# Designing a minibinder for Coenzyme Q-binding protein COQ10 START domain-containing protein

Target sequence: MTKLRLERDLPYQPVQLWEMVGDVERYPEFIPWIKSLRAYNRGQLEDDIVRFDADVAVGFKLLSERFSTRVTRAAAALLVDFDLIRGPFRQLKGRWTFTPSPTGTTVAFDLDIDINNPLLDAVFKANFNLAVSKLLAIFESRARQLYGARR

Starting binder sequence: DDDDDEMFIYLLFVIFAAAAGSRRQRRILRFLRRERRRRRDRRFRRYLRELERVLEELIEEEEQ

Computed backbone of the complex, before any changes:
């Protein structure tokens, strides 16, 4: 079981980033390798907690894959959970959290992943910070589009 | 960096292939080998070789 975490400060309000990251149906608009995302099984778990499943198609050049994830959006806690339900690993759990900071928001991504192959585990660990940093750059670019320069 | 974007994407597909079978792993391996021959950047080439090694080991384990 591998547990990884990355934090970054972004100059936007916590609720802005929470809404953007949790609006997964818009991901194909701005994440180049996400080709489609179809949400289904939408339900309200609590007054402030929504959960749904998403079928995701990813592609790049001649490569394509599909997976399914369960998304949980919690408004009071300002978090977005991703739970892999059909895909490459038995367990893959990701959590985005958004907490106030002096210059905006501390965005944190926590990942729990069960990687059985030691070589793949080493390569993944070596590239985790780069991978999440690229996702954060994409999200920050989207935030500029949605909310303008620093708010 | 554009190269860093591609490195992340290729890792994603290797992750998918690792959970699949050797047929998918061989398909991705052939793709990565072609990409590595086409690219000139040493850092990017070294990274692709690392991904290829992962797939080669997985294929070898399944055939054993």
């Amino acid at each position: 079981m591998t547990k990884l975490r990355l934090e970054r400060d972004l100059p936007y309000q916590p609720v802005q980033l929470w809404e953007m990251v949790g609006d997964v149906e818009r991901y194909p608009e701005f994440i180049p390798w996400i080709k489609s995302l179809r949400a289904y099984n939408r339900g309200q778990l609590e007054d402030d907690i929504v959960r749904f499943d998403a079928d995701v198609a990813v592609g790049f050049k001649l490569l394509s894959e599909r997976f399914s994830t369960r998304v949980t959006r919690a408004a009071a806690a300002l978090l977005v959970d991703f739970d892999l339900i059909r895909g490459p690993f038995r367990q893959l759990k990701g959590r985005w959290t958004f907490t106030p900071s002096p210059t905006g928001t501390t965005v944190a991504f926590d990942l729990d992943i069960d990687i059985n192959n030691p070589l793949l585990d080493a390569v993944f660990k070596a590239n985790f910070n780069l991978a999440v940093s690229k996702l954060l750059a994409i999200f920050e670019s989207r935030a500029r589009q949605l909310y303008g320069a620093r708010r | 960096d554009d190269d860093d974007d591609e490195m992340f994407i290729y890792l994603l597909f290797v992750i998918f292939a690792a959970a699949a079978g050797s047929r998918r792993q061989r398909r991705i391996l052939r793709f990565l080998r072609r990409e590595r021959r086409r690219r000139r950047d040493r850092r990017f080439r070294r990274y692709l070789r690392e991904l290829e090694r992962v797939l080669e080991e997985l294929i070898e384990e399944e055939e054993q």

Every structure and binding effect described here was computed, not observed in an experiment.

## 1. D4N/E6N/L51M

We began on the binder's first helix, where D4 lay against target L130 and K134, while E6 touched target F60 and formed a salt bridge with K61. L51, on the third helix, grazed target V123.

The modelled interface was essentially unchanged, so we kept the starting design. N4 and N6 held on to target K134 and F60, and M51 settled against V123. Salt bridges to both target lysines disappeared, so either they mattered little or the new packing compensated.

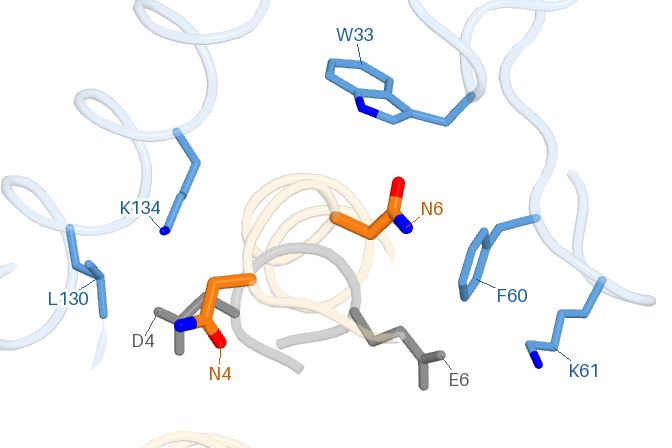
Replacements E6N and D4N near target F60, K61, L130 and K134, with old side chains gray, new ones orange and target residues blue. Here and below, any dashes link polar atoms that lie close in one sampled model; the text counts only contacts that most of the models share.

## 2. D5E/Y47F

Binder D5, on the first helix, had a salt bridge to target K134. Y47, on the third, only brushed target N127.

This mutant was expected to be a stronger binder and became the best design so far. E5 gave up the bridge for light contact with target P32, W33, K134 and I138, while F47 rested on V123. Removing the hydroxyl may have suited that nonpolar surface, although the two replacements were not separated.

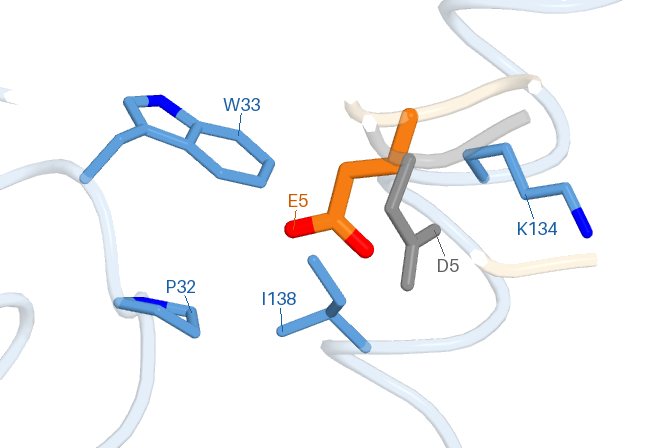
D5E beside target P32, W33, K134 and I138.

## 3. D4P/L12I/F13H

All three replacements fell in the binder's first helix. D4 touched target L130 and K134, L12 skimmed F89, and F13 spread across V58, G59, L63, S64 and E65.

The modelled interface deteriorated. H13 retained only target L63 and E65, P4 lost L130, and I12 made only faint contact. A smaller, more polar ring probably covered the F13 patch less well, and proline may have disturbed the helix.

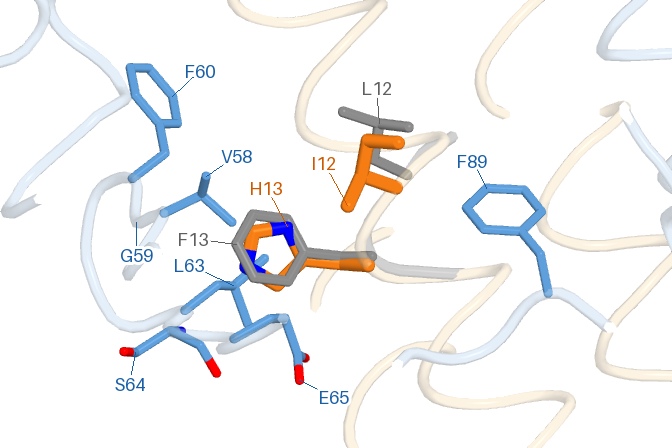
F13H and L12I among target V58, L63, E65 and F89.

## 4. L11W/R39P/L51K

L11, on the binder's first helix, sat against target V123 and F124, with third-helix L51 just reaching V123. R39, in a binder loop, lay near the like charge of target K61.

By the model, this mutant was less likely to bind. W11 hydrogen-bonded to the target's V123 backbone, K51 bonded to N127, and P39 had no stable contact. But binder I15 lost target P88 and binder V54 lost L120, suggesting that the bulky tryptophan or the new charge displaced nearby packing.

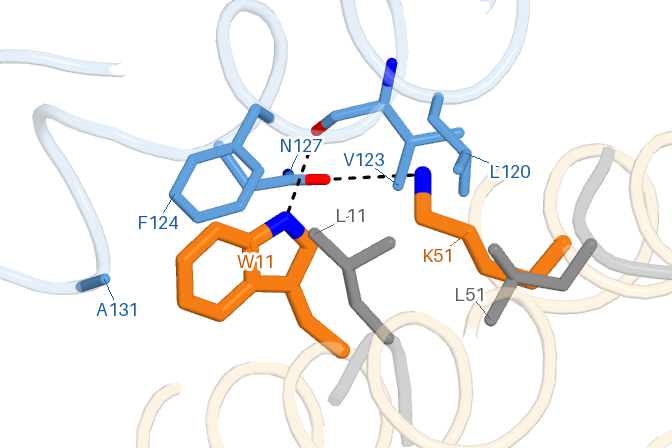
L11W and L51K near target V123, F124, N127 and A131.

## 5. E6Q/A19Y

At opposite ends of the binder's first helix, E6 met target F60 and paired with K61, and little A19 rested on target P88.

We got a weaker predicted binder. Y19 reached target P88, F89 and R90 and hydrogen-bonded to the backbone of D114, I115 and N116. Q6 lost the salt bridge, but so had N6 without a net penalty. The contacts, richer on the whole, did not explain this result.

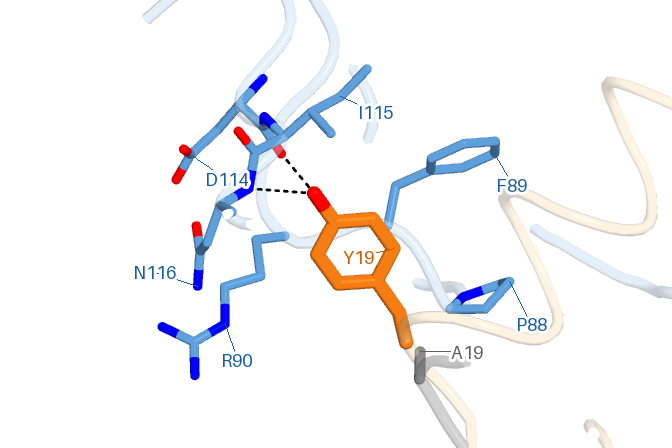
A19Y beside target P88, F89, R90 and D114 to N116.

## 6. F16I/F31W/L58A

Here each binder helix changed. F16, on the first, covered target E65, R66, F67 and P88; F31, on the second, met target K61 and L63; and L58, on the third, grazed target N117.

The computed interface got worse. I16 kept only target E65 and F67, W31 added L62, and A58 made no lasting contact. Binder L11 and I15 also lost packing. A branched side chain at position 16 may have been unable to span the surface that the ring had covered.

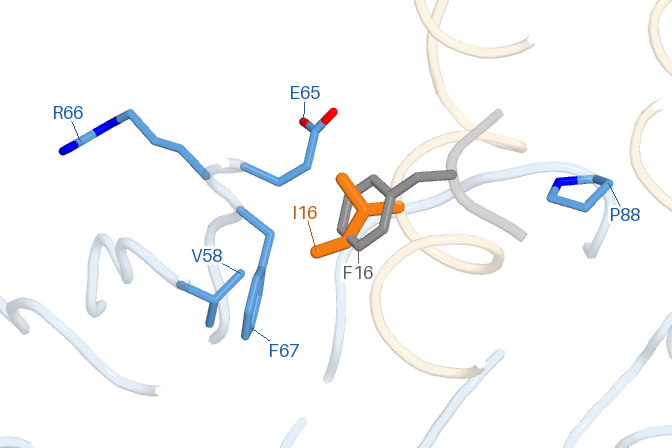
F16I against target E65, R66, F67 and P88.

## 7. F13H/I28V/F31I

Binder F13 occupied the target patch from V58 to E65. On the binder's second helix, I28 lightly touched target L63, and F31 leaned on K61 and L63.

This mutant was expected to be a much weaker binder. H13 lost target V58 and G59, and I31 traded K61 for L62, though V28 sat more firmly on L63. Histidine's second poor showing pointed toward position 13, with the smaller residue at 31 possibly adding to the cost.

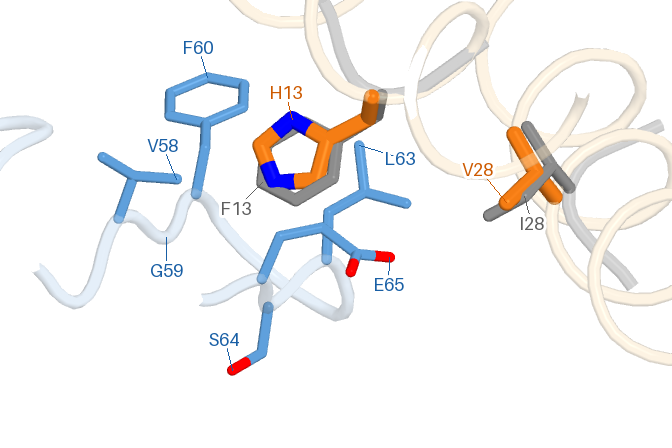
F13H and I28V around target V58, G59, L63 and E65.

## 8. L12F/A20R/V54I

On the binder's first helix, L12 hardly reached target F89, and A20 had no consistent partner. V54, on the third, lay against target L119 and L120.

The modelled interface improved, and we carried all three replacements forward. F12 packed against target V58 and F67. R20 formed a salt bridge with target E65, hydrogen-bonded to the R66 backbone and touched P88. I54 met the same leucines with a larger side chain. Better nonpolar filling and a well-placed positive charge could both have helped.

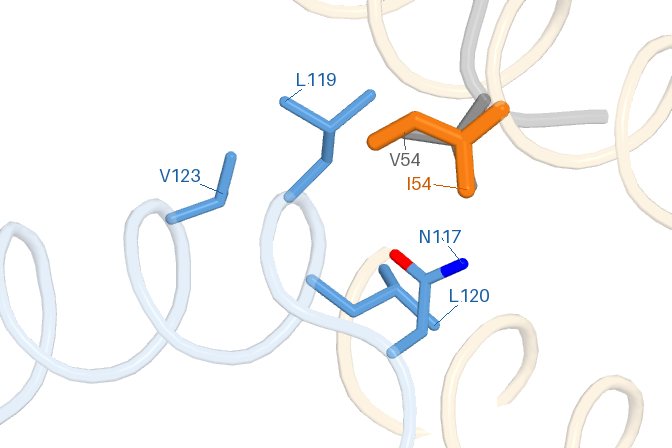
V54I beside target N117, L119, L120 and V123.

## 9. E6L/F13W

Back on the binder's first helix, E6 touched target F60 and paired with K61, while F13 covered V58, G59 and L63 to E65.

By the model, binding became far less likely. L6 kept target F60 without the salt bridge, and W13 touched only L62 and L63. Binder Y10 and F12 lost contacts too. Tryptophan was probably too large to sit where phenylalanine had, and unsettled its neighbors.

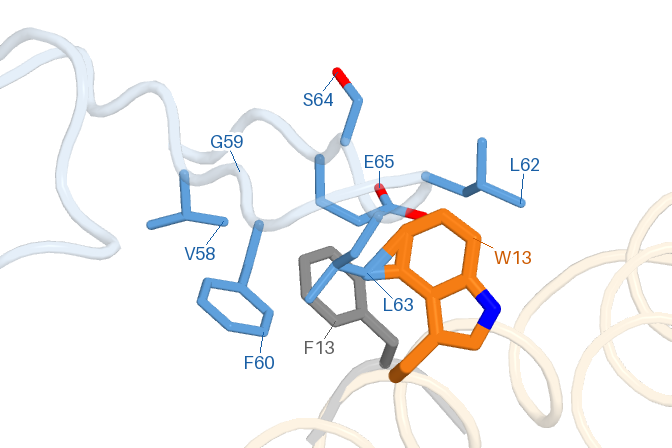
F13W near target V58, L62, L63 and E65.

## 10. E5D/R20A/I54V

This mutant restored three starting residues in the binder. E5 had been skimming target W33, K134 and I138; R20 engaged E65, R66 and P88; and I54 rested on L119 and L120.

It was expected to bind more weakly than the best design so far. D5 regained its bridge to target K134 and V54 kept both leucines, but A20 merely brushed P88. Losing the arginine's polar bonds was a plausible cause. F12 was still present, and could not sustain the predicted gain by itself in this setting.

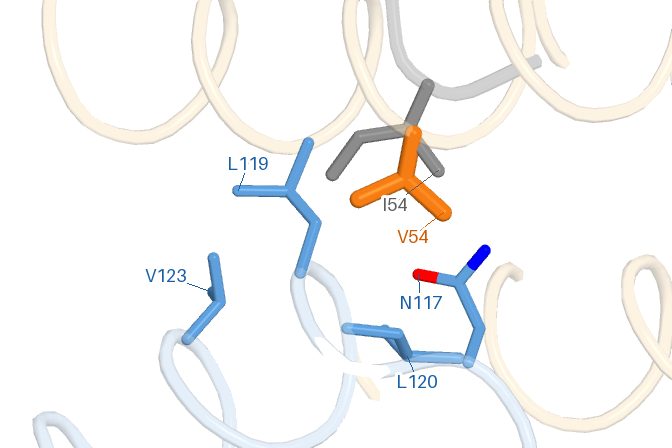
I54V beside target L119, L120 and V123.

## 11. Y10L/Q25R/I54A

Y10, on the binder's first helix, lay on target F60 and L63 and hydrogen-bonded to K61. Second-helix Q25 had no regular target contact, and third-helix I54 met target L119 and L120.

The result was a poorer modelled interface. L10 kept only target F60, R25 found no partner, and A54 still touched both leucines. Leucine lacked tyrosine's reach and hydroxyl, and alanine presumably buried less surface, so either could have been responsible.

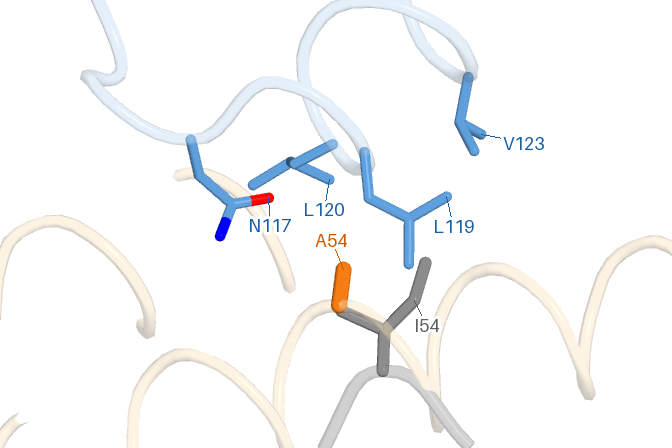
I54A near target L119, L120 and V123.

## 12. F8Y/A19I/E57G

F8 and A19, on the binder's first helix, rested on target A131 and P88 respectively. E57, on the third, grazed target L119.

The model made this mutant less likely to bind. Y8 spread onto target N127, L130 and K134, I19 stayed on P88, and G57 lost contact. Binder V14, F16 and R20 each lost some packing. As with tyrosine, extra bulk at position 19 may have crowded the site, and glycine may have loosened its helix.

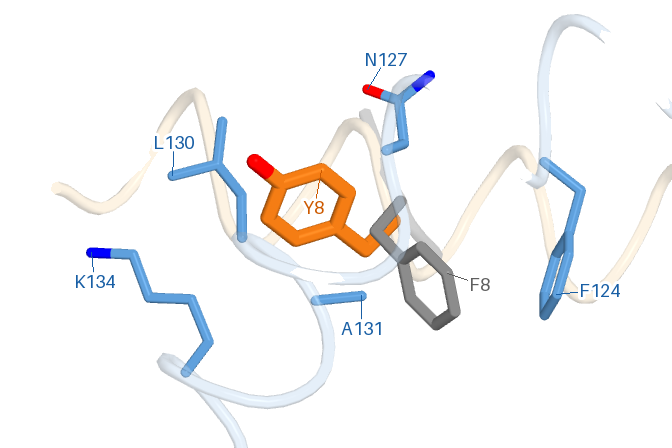
F8Y among target N127, L130, A131 and K134.

## 13. A19I/F31L/I54N

Taking the binder's helices in order, A19 touched target P88, F31 covered target K61, L62 and L63, and I54 met target L119 and L120.

The modelled interface deteriorated sharply. I19 kept target P88, but binder R20 again lost it. L31 no longer reached target K61, and binder E6 lost its bridge to that lysine. N54 put a polar amide against the target's leucines, probably a costly mismatch, though the other replacements could have contributed.

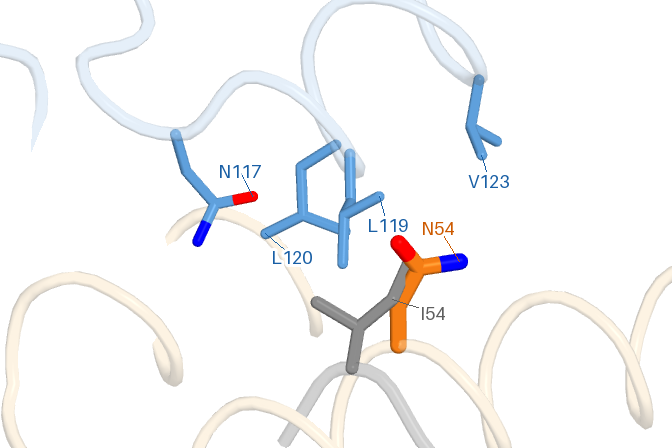
I54N facing target L119, L120 and V123.

## 14. D1S/E6D/F8I

D1, in the binder's opening loop, had a backbone hydrogen bond with target K134. On the first helix, E6 touched target F60 and paired with K61, and F8 sat on A131.

This mutant was expected to be a stronger binder, and it took over as the best design so far. I8 packed against target L130 as well as A131, D6 kept F60 without the bridge, and S1 only brushed K134. Isoleucine may have fitted the target helix more snugly, but its effect was not isolated. Neither lost polar bond appeared essential.

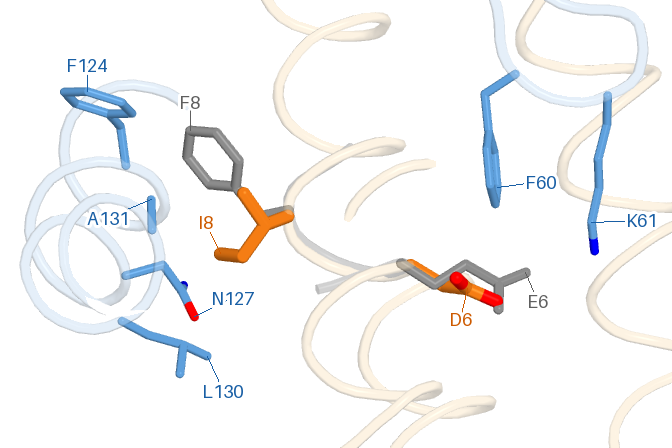
F8I and E6D near target F60, K61, L130 and A131.

## 15. I8W/L11A/I15L

These replacements ran along one side of the binder's first helix. I8 touched target L130 and A131, L11 met V123 and F124, and I15 sat among F89, L120 and F124.

Predicted binding weakened. W8 added target W33 and L15 added I115, but A11 only just reached V123, and binder D4, I9 and Y10 lost packing. Alanine probably left a gap, while the large ring at position 8 may have crowded its neighbors.

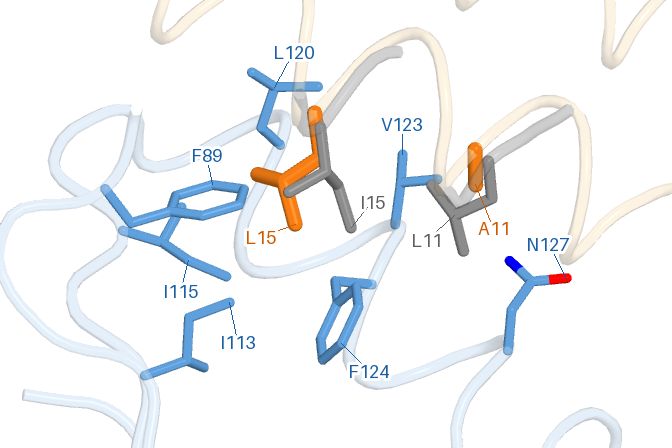
I15L and L11A among target F89, I115, L120, V123 and F124.

## 16. F13L/R24M/L51N

Binder F13 lay across target V58, G59 and L63 to E65. R24, on the second helix, formed a salt bridge with target E65, and L51, on the third, skimmed V123.

By the model, this mutant was much less likely to bind. L13 touched only target F60 and L63, M24 traded the bridge for contact with L63, and N51 stayed peripheral. Binder Y10 also lost its hold on target K61 and L63. Hydrophobicity alone seemed insufficient at position 13, although the missing charge at 24 may have mattered too.

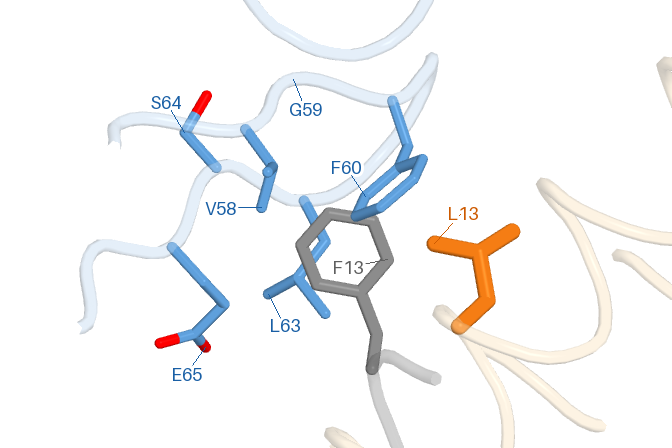
F13L near target V58, F60, L63 and E65.

## 17. S1D/I8F/Y10N

At the binder's tip, S1 grazed target K134. On the first helix, I8 met target L130 and A131, while Y10 covered F60 and L63 and bonded to K61.

A large deterioration followed in the modelled interface. D1 recovered its backbone bond to target K134, F8 lost L130, and N10 scarcely touched F60. Since D1 and F8 had both served in earlier leading designs, the likeliest cause was the loss of tyrosine's broad ring.

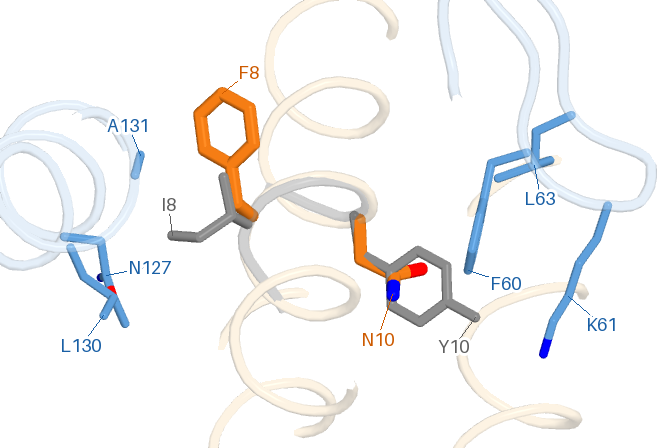
I8F and Y10N near target F60, K61, L63, L130 and A131.

## What the predictions favor

Mutant 14 was the best design overall, with a confidently modelled interface and far better predicted binding than the start. It carried D1S/D5E/E6D/F8I/L12F/A20R/Y47F/V54I.

Final binder sequence: SDDDEDMIIYLFFVIFAAARGSRRQRRILRFLRRERRRRRDRRFRRFLRELERILEELIEEEEQ

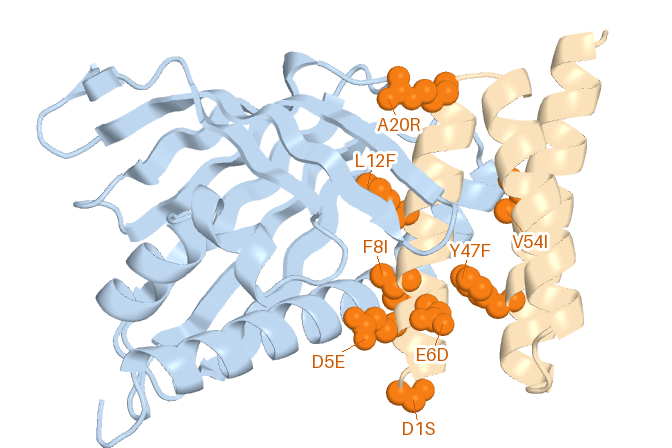
The final complex, with the target pale blue, the binder pale orange and side chains that differ from the start as orange spheres.

Most replacements came in groups, so these preferences are inferences. The predictions favored a nonpolar first helix with well-fitted rings: Y10 on target F60 and L63, F12 on V58, F13 across the V58 to E65 patch, and F16 on F67, P88 and F89. Every mutant that replaced Y10 or F13 fared worse, often greatly. Binder F31 supported these rings against target K61 to L63.

The target's helices seemed to prefer medium-sized aliphatic side chains: binder I8 on target L130 and A131, L11 and I15 around F124, and I54 on L119 and L120, with the ring of binder F47 on V123. Charge looked most useful at target E65, which paired with binder R20 and R24, whereas bridges from positions 5 and 6 appeared dispensable.

The predictions argued against tryptophan at binder positions 8, 11 and 13, bulk at 19, loss of the ring at 10, 13, 16 or 31, and small or polar residues at 11 and 54. They favored side chains that fitted without dislodging their neighbors over those that simply added contacts.